Researcher: The target is a DUF2249 domain-containing protein from Rhodospirillales, possibly just one domain of it. The site is a mostly helical surface, and the binder is an antibody Fv.

Target sequence: MPQATSHSTESIVDVRTLVPAQRHAKIFELVNGLAPGASFILVNDHDPKPLYYQLEAEYPKQFTWTYVERGPEVWRVAIGKIAQAA

Starting design: VH: QVQLVQSGAEVKKPGSSVKVSCKASGGNILYHGISWVRQAPGQGLEWMGGITPIYGETNYAQKFQGRVTITADESTSTAYMELSSLRSEDTAVYYCARLSFRRRALDFWGQGTLVTVSS VL: DIQMTQSPSSLSASVGDRVTITCRASQSISSKLNWYQQKPGKAPKLLIYAASSLQSGVPSRFSGSGSGTDFTLTISSLQPEDFATYYCQQHYSEPLTFGQGTKVEIK

Modelled complex:
């Protein structure tokens, strides 16, 4: 049932079948393309915490990071771009 | 501000190996990539390979596969490139450069290390 | 491997001239194309990434355009400090490859 107050539907991006180099490139491409306030759910086979540090280095204080599922076999993180204050 | 400082020039004999260091300051190399690019005298730029230190993942150009080894030491923020079985055509300036995954580009470069291979 | 071909190999220009350098990829690389400037005895410096995005600290007289196989670096009004060799480079797939370079010289 759609809620009148909900303004987004997060896409799911499962990278478990990609080699690590393909994962970084894919994820940065997605983050670069996010509209302000938009997000996606990353699905990974291990804690993607190293990616958090990569994003913080490239996008300091400009993204959001929320664990949805914390393993041990499946890890899900909502990754978004902040809504830009104009 | 990230700075990449490379080890000094080297003169080597054919058949030997060289190991060039690349120390990052003003930032942590762990969260970006490090690529190695060489330039023979009067010639263009040639990518040799790179490392993503936080994952320990390396990739090498086919031309150098089997002769090049790229490593990183997280505790010292230093990357290394070792090239073995040196020949005269390996005479070049060797650069390390930081790979920005956001930009997909080499956004900061070391000063270069001249390696001369002669008998 | 993706081959990158620059044109021209060299050019002579005067201060104030509009300079255009082209780069062609042997296959589509989307917009995964970078431009670097190198002065004699110095390391390359990133100018443009993602075909058209200006790196921080690079003067606005530099611009890049193109996608697919054909790319252009433009210097709208050449300055004395712009006499250098320019390289394009693709980051669509490994191995990363560079064009052969374009030397821009004073006329």
């Amino acid at each position: 049932m759609p809620q009148a107050t909900s303004h987004s539907t997060e896409s799911i991006v499962d990278v478990r079948t990609l080699v690590p180099a393909q994962r970084h490139a894919k994820i940065f491409e997605l983050v670069n393309g996010l509209a302000p306030g938009a997000s996606f759910i990353l699905v990974n086979d291990h804690d993607p915490k190293p990616l958090y540090y990569q994003l913080e280095a490239e996008y300091p204080k400009q993204f959001t990071w929320t664990y949805v599922e914390r393993g041990p076999e499946v890890w899900r993180v909502a990754i978004g771009k902040i809504a830009q204050a104009a | 501000q990230v700075q990449l400082v490379q080890s000094g020039a080297e003169v080597k004999k054919p058949g030997s190996s060289v190991k060039v260091s690349c120390k990052a300051s003003g930032g942590n190399i762990l969260y970006h990539g490090i690529s190695w690019v060489r330039q023979a005298p009067g010639q263009g730029l040639e990518w040799m390979g790179g490392i993503t230190p936080i994952y320990g993942e390396t990739n090498y150009a086919q031309k150098f596969q089997g002769r090049v080894t790229i490593t990183a030491d997280e505790s010292t923020s230093t990357a290394y490139m070792e090239l073995s079985s040196l020949r005269s055509e390996d005479t070049a300036v060797y650069y390390c450069a930081r790979l920005s995954f956001r930009r997909r580009a080499l956004d900061f470069w070391g000063q270069g290390t001249l390696v001369t291979v002669s008998s | 491997d993706i081959q990158m071909t620059q044109s021209p190999s060299s050019l002579s220009a005067s201060v104030g001239d509009r300079v255009t350098i082209t780069c062609r990829a042997s296959q589509s690389i989307s917009s995964k194309l970078n431009w670097y400037q190198q002065k004699p005895g110095k390391a390359p410096k990133l100018l443009i990434y993602a075909a058209s995005s200006l790196q921080s600290g690079v003067p606005s007289r530099f611009s890049g355009s193109g996608s697919g196989t054909d790319f252009t670096l433009t210097i709208s009004s050449l300055q004395p400090e712009d006499f250098a060799t320019y390289y394009c480079q693709q980051h669509y797939s490994e191995p990363l490859t560079f064009g052969q370079g374009t030397k821009v010289e004073i006329k």

Modeller: Every structure and binding outcome here comes from computation, and none from experiment. HC and LC mark the binder's heavy and light chains, each numbered sequentially rather than by an antibody scheme. Residues without a chain label belong to the target.

At the start, CDR-H1 lies against Tyr53 and Ala57, and CDR-H2 covers Pro20, Ala21, His24, Pro50 and Gln54. CDR-H3 meets His24, Phe28, Asn32, Glu58 and Tyr59, while LC Lys32 forms a salt bridge with Glu29.

Researcher: Would HC Glu57 to Asp, in CDR-H2, tighten or loosen the grip on the target?

Modeller: Neither, by the prediction, so the starting design remains our template. The glutamate packs against Pro20 and Ala21 and hydrogen-bonds to the Ala21 backbone. The shorter aspartate makes no lasting contact, which suggests that the glutamate brings little net benefit.

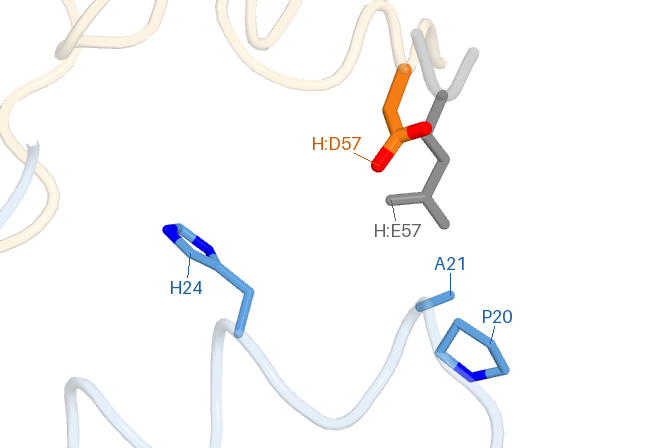
HC Glu57 to Asp near Pro20, Ala21 and His24, with the old side chain gray, the new one orange and target residues blue. Each close-up shows one of several predicted models, with close polar atoms joined by dashes; the text counts only contacts that most of the models share.

Researcher: Does HC His32 to Tyr, in CDR-H1, raise, lower or preserve binding?

Modeller: It raises predicted binding greatly, and this mutant becomes the template. Histidine only grazes Ala57 and Glu58, whereas tyrosine rests against both and hydrogen-bonds to the Ala57 backbone. The longer, hydroxyl-tipped side chain seems to span a gap that histidine leaves open.

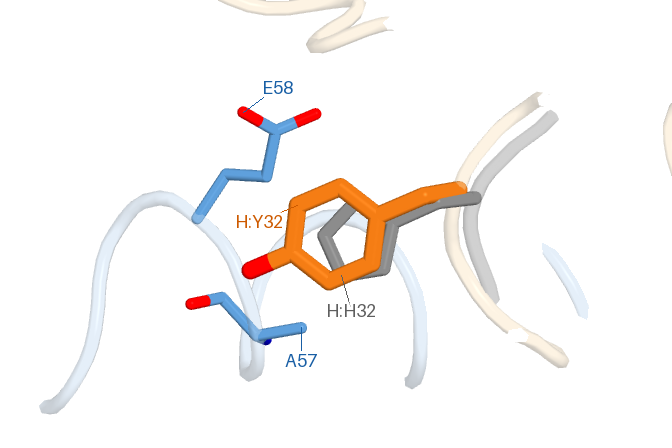
HC His32 to Tyr beside target Ala57 and Glu58.

Researcher: In the model, does HC Arg102 to Trp, in CDR-H3, tighten or loosen the complex?

Modeller: It loosens the modelled complex severely. The arginine's backbone hydrogen-bonds to Asn32 and Glu58, while its side chain bonds to the Glu58 backbone and lies along Glu58 and Tyr59. The tryptophan mutant has no reliable placement, so blaming its rigid bulk is only a guess.

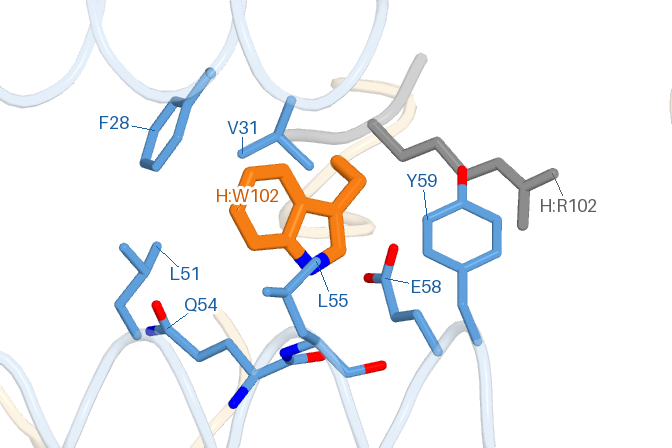
HC Arg102 to Trp among target residues including Phe28, Glu58 and Tyr59.

Researcher: Is HC Tyr32 to Leu favourable or unfavourable for binding?

Modeller: Strongly unfavourable in the prediction, so tyrosine stays. The mutant's binding geometry is uncertain, but leucine has neither a ring to lay against Ala57 and Glu58 nor a hydroxyl for the Ala57 backbone. Hydrophobicity alone appears insufficient here.

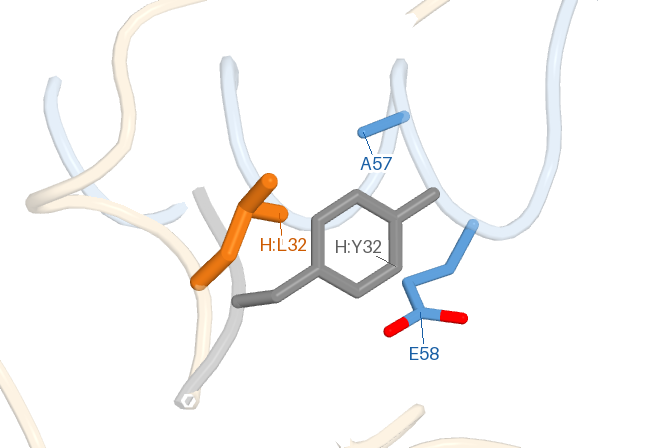
HC Tyr32 to Leu beside target Ala57 and Glu58.

Researcher: If we swap HC Arg102 to Phe, does the binder hold on any differently?

Modeller: Yes, it is predicted to lose much of its hold. Phenylalanine keeps the backbone bonds to Asn32 and Glu58 and touches Phe28, Val31, Leu51, Gln54, Leu55, Glu58 and Tyr59, but lacks arginine's side-chain hydrogen bond. The binder also shifts: HC Phe101 and HC Arg103 gain contacts, while HC Tyr31 and HC Tyr32 lose theirs with Ala57. Accommodating the ring may cost more than the added packing returns.

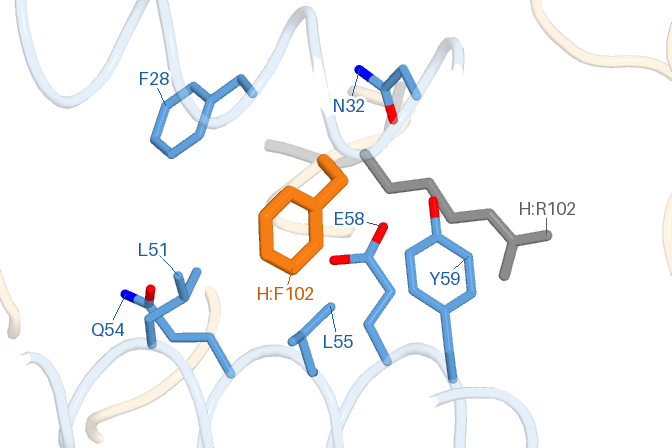
HC Arg102 to Phe among target residues including Phe28, Leu51, Leu55 and Tyr59.

Researcher: True or false: the HC Arg102 to Leu mutant and the template bind about equally?

Modeller: False; the mutant is predicted to bind far worse, and its position on the target is unresolved. A short, branched hydrocarbon cannot reproduce arginine's side-chain bond to the Glu58 backbone, which may contribute.

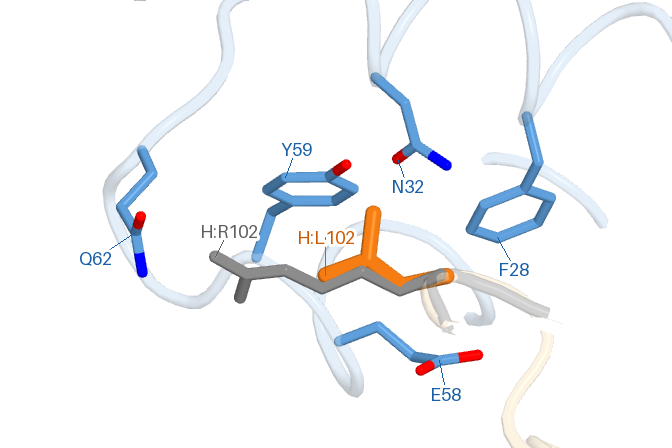
HC Arg102 to Leu, laid onto the template's pose, near target Asn32, Glu58 and Tyr59.

Researcher: Would HC Tyr31 to Ile, in CDR-H1, tighten or loosen the grip?

Modeller: Loosen it considerably, in the model. Tyrosine spreads across Tyr53, Gln54 and Ala57. Isoleucine gains a bond from its backbone to Gln54 but packs only against Ala57. HC Tyr32 also loses its hydrogen bond to Ala57, and HC Ile54 its contact with Gln54, so the ring probably helps seat its neighbours.

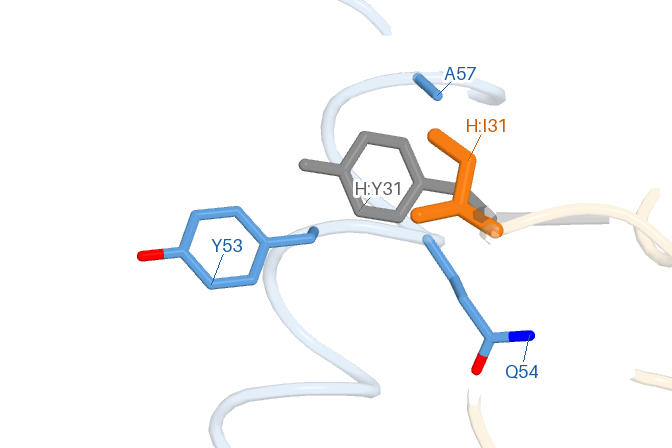
HC Tyr31 to Ile beside target Tyr53, Gln54 and Ala57.

Researcher: Does HC Arg102 to Met raise, lower or preserve binding?

Modeller: It lowers computed binding sharply, and no dependable arrangement emerges. Methionine is long and flexible but lacks the charged, hydrogen-donating tip that meets the Glu58 backbone. A similar shape is apparently not enough.

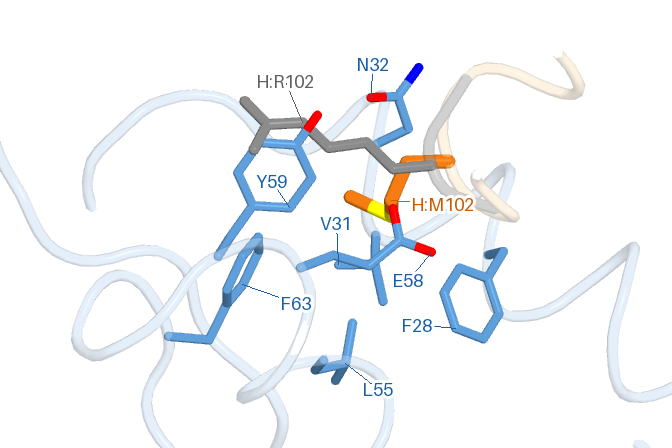
HC Arg102 to Met among target residues including Phe28, Val31, Glu58 and Tyr59.

Researcher: Does HC Ser100 to Tyr, in CDR-H3, tighten or loosen the modelled complex?

Modeller: It loosens the modelled complex a great deal. The small serine hydrogen-bonds to Glu58. Tyrosine carries its hydroxyl much farther out and might crowd the loop, though the mutant's structure is too uncertain to show this.

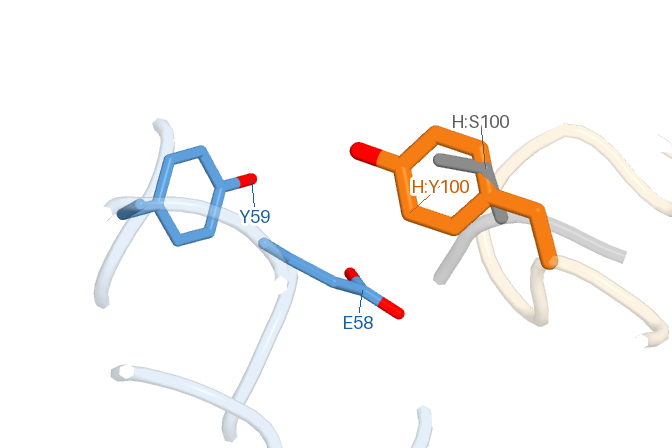
HC Ser100 to Tyr beside target Glu58 and Tyr59.

Researcher: Is HC Tyr55 to His, in CDR-H2, favourable or unfavourable?

Modeller: Very unfavourable for predicted binding. Tyrosine nestles against His24, Pro50 and Gln54 and hydrogen-bonds to Gln54. Histidine retains a bond to Gln54 but loses the packing, implying that the bond alone cannot sustain this position.

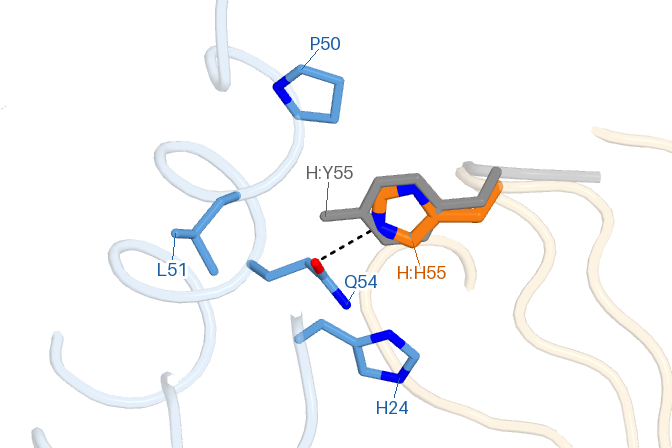
HC Tyr55 to His near target His24, Pro50, Leu51 and Gln54.

Researcher: If we change HC Tyr55 to Asn, does the hold differ?

Modeller: Yes, the expected hold is far weaker. Asparagine could hydrogen-bond in principle, but it keeps no stable contact with the target. It is probably too small to fill the space by His24, Pro50 and Gln54.

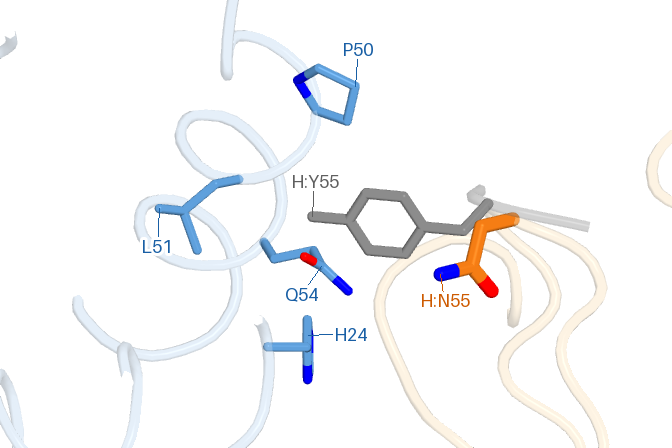
HC Tyr55 to Asn near target His24, Pro50, Leu51 and Gln54.

Researcher: True or false: HC Arg102 to Asp leaves binding about equal to the template's?

Modeller: False; computed binding is far worse, with no trustworthy structure to inspect. The replacement shortens the side chain and reverses its charge, which plausibly suits the acidic Glu58 poorly. Repulsion cannot be the whole story at this position, since uncharged replacements also suffer.

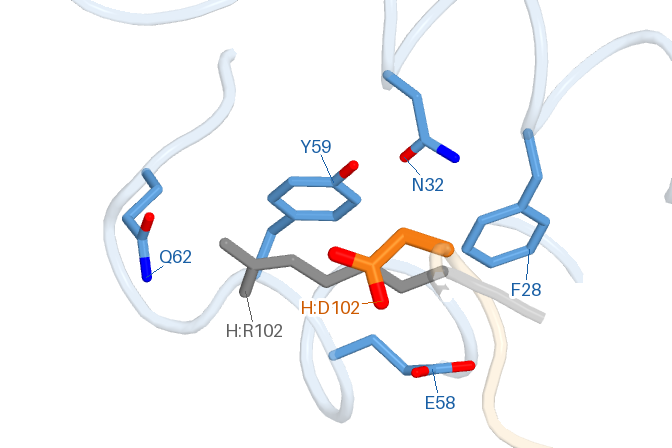
HC Arg102 to Asp, laid onto the template's pose, near target Asn32, Glu58 and Tyr59.

Researcher: Would HC Arg102 to His tighten or loosen the grip?

Modeller: Loosen it greatly, according to the prediction, which leaves the placement in doubt. Histidine can donate hydrogen bonds but is shorter and mostly uncharged. The surface at Glu58 and Tyr59 seems to prefer arginine's combination of reach, charge and hydrogen bonding.

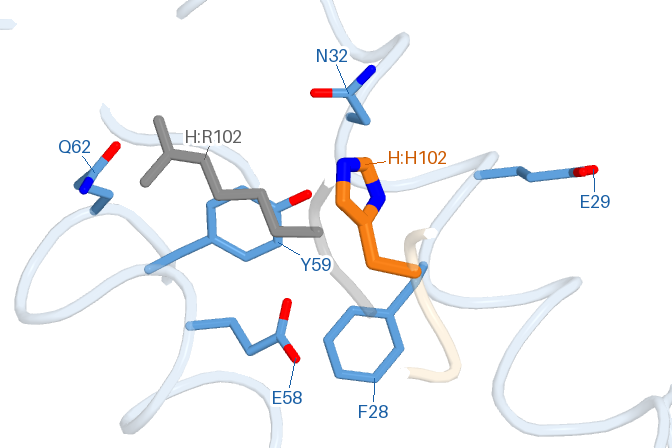
HC Arg102 to His among target residues including Asn32, Glu58 and Tyr59.

Researcher: Does HC Tyr55 to Phe raise, lower or preserve binding?

Modeller: It lowers predicted binding, though less than histidine or asparagine does. Phenylalanine preserves the packing against His24, Pro50 and Gln54 but has no hydroxyl to bond with Gln54. Together these mutants suggest that the ring does much of the work and the hydroxyl adds to it.

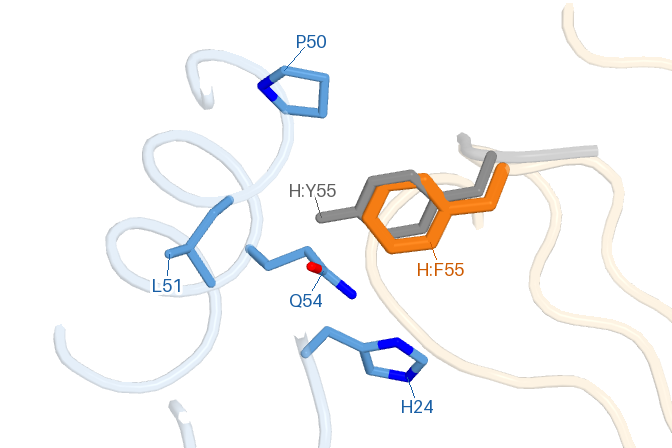
HC Tyr55 to Phe near target His24, Pro50, Leu51 and Gln54.

Researcher: In the model, does LC Ser53 to Lys, in CDR-L2, tighten or loosen the complex?

Modeller: Neither; modelled binding is about the same, and the template keeps serine. Neither residue makes a persistent contact with the target, so the added charge presumably has no partner within reach.

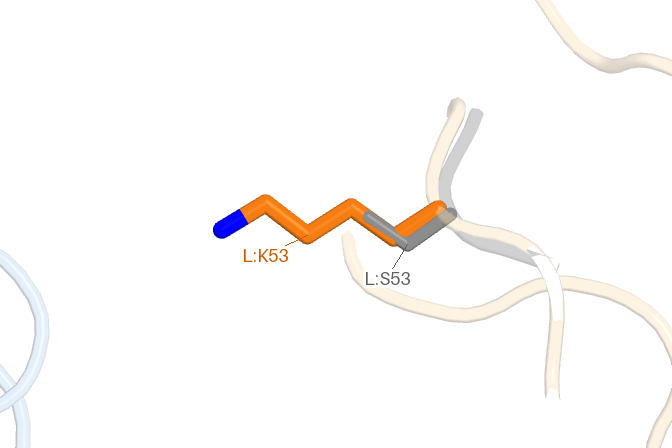
LC Ser53 to Lys, with no target residue close enough to be drawn.

Researcher: Is HC Phe101 to Ile, in CDR-H3, favourable or unfavourable?

Modeller: Highly unfavourable, as computed. Phenylalanine leans on Phe28 while its backbone hydrogen-bonds to Glu58. The mutant cannot be placed with confidence, but a branched aliphatic side chain may be a poor substitute in that aromatic pairing.

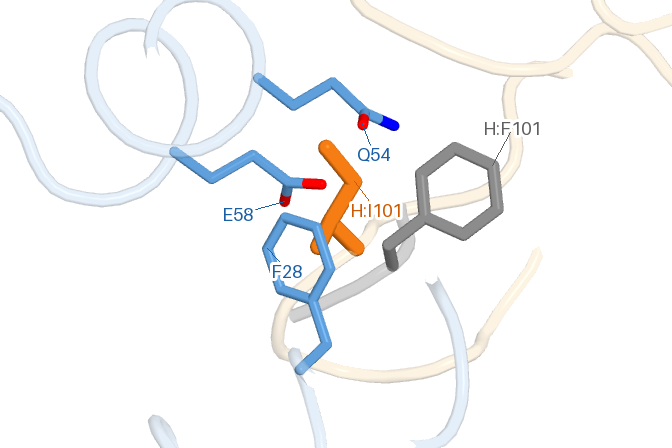
HC Phe101 to Ile, laid onto the template's pose, near target Phe28, Gln54 and Glu58.

Researcher: If we swap HC Glu57 to Ile, does the binder hold on any differently?

Modeller: Yes, it is predicted to hold on better, and the replacement joins HC Tyr32 in the template. Before the change, glutamate hydrogen-bonds to His24. Isoleucine instead packs against Ala21, and the HC Phe101 backbone gains a bond to Asn32. Since aspartate loses contact at no evident cost, this spot seems to reward nonpolar packing more than an acid's bonds.

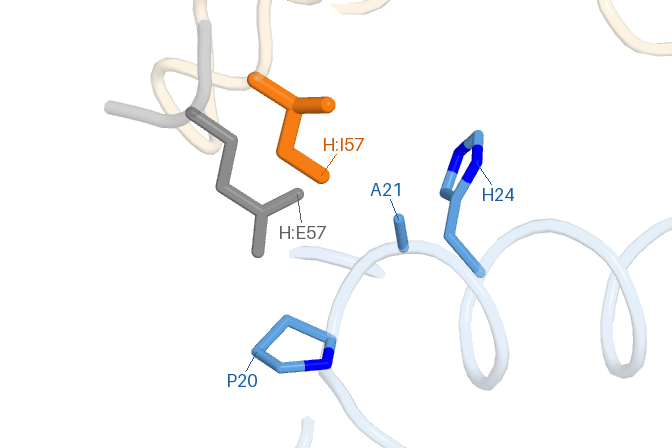
HC Glu57 to Ile near target Pro20, Ala21 and His24.

Researcher: True or false: HC Thr52 to Ile, in CDR-H2, binds about as well as this template?

Modeller: False; the mutant is predicted to bind better and becomes the template. Threonine by now only brushes Gln54, whereas isoleucine sits against His24. HC Ile57 also reaches Pro20, and the HC Tyr31 backbone bonds to Gln54. The larger nonpolar side chain likely fills spare room.

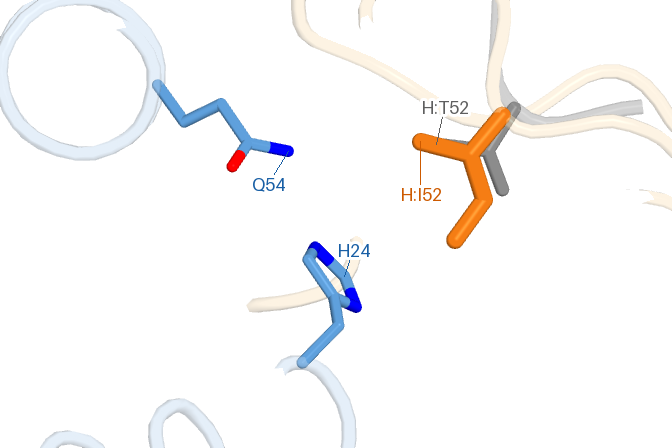
HC Thr52 to Ile near target His24 and Gln54.

Researcher: Which design is best overall?

Modeller: The one combining HC His32 to Tyr, HC Glu57 to Ile and HC Thr52 to Ile. It is predicted to bind far better than the start, with a confidently modelled interface.

Final design: VH: QVQLVQSGAEVKKPGSSVKVSCKASGGNILYYGISWVRQAPGQGLEWMGGIIPIYGITNYAQKFQGRVTITADESTSTAYMELSSLRSEDTAVYYCARLSFRRRALDFWGQGTLVTVSS VL: DIQMTQSPSSLSASVGDRVTITCRASQSISSKLNWYQQKPGKAPKLLIYAASSLQSGVPSRFSGSGSGTDFTLTISSLQPEDFATYYCQQHYSEPLTFGQGTKVEIK

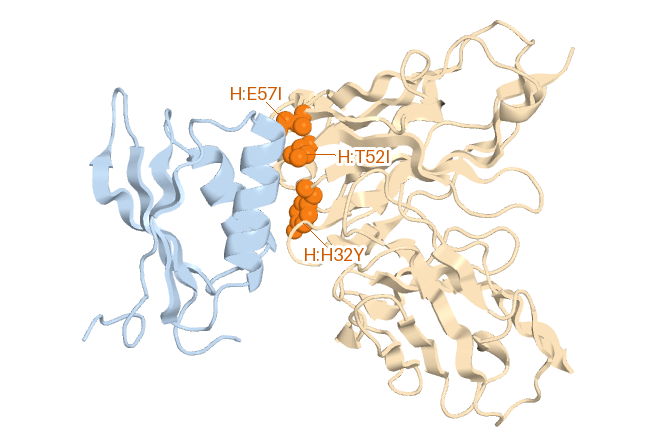
The whole final complex, with the target pale blue, the binder pale orange and side chains that differ from the start as orange spheres.

Researcher: What does this target want from a binder?

Modeller: The predictions favour a CDR-H3 gathered around Glu58, with a small hydrogen-bonding HC Ser100, an aromatic HC Phe101 against Phe28, and a long, positive HC Arg102. They favour tyrosines along the helix from Pro50 to Glu58: HC Tyr31 for broad packing, and HC Tyr32 and HC Tyr55 for both ring and hydroxyl. Near Pro20, Ala21 and His24, they prefer the nonpolar HC Ile52 and HC Ile57. HC Arg104 and LC Lys32 form salt bridges with Glu29 in the final model, though no mutant tests them.

The predictions argue against adding bulk at HC Ser100, shrinking or removing the contacting aromatic rings, and replacing HC Arg102, even with a residue that touches more of the target.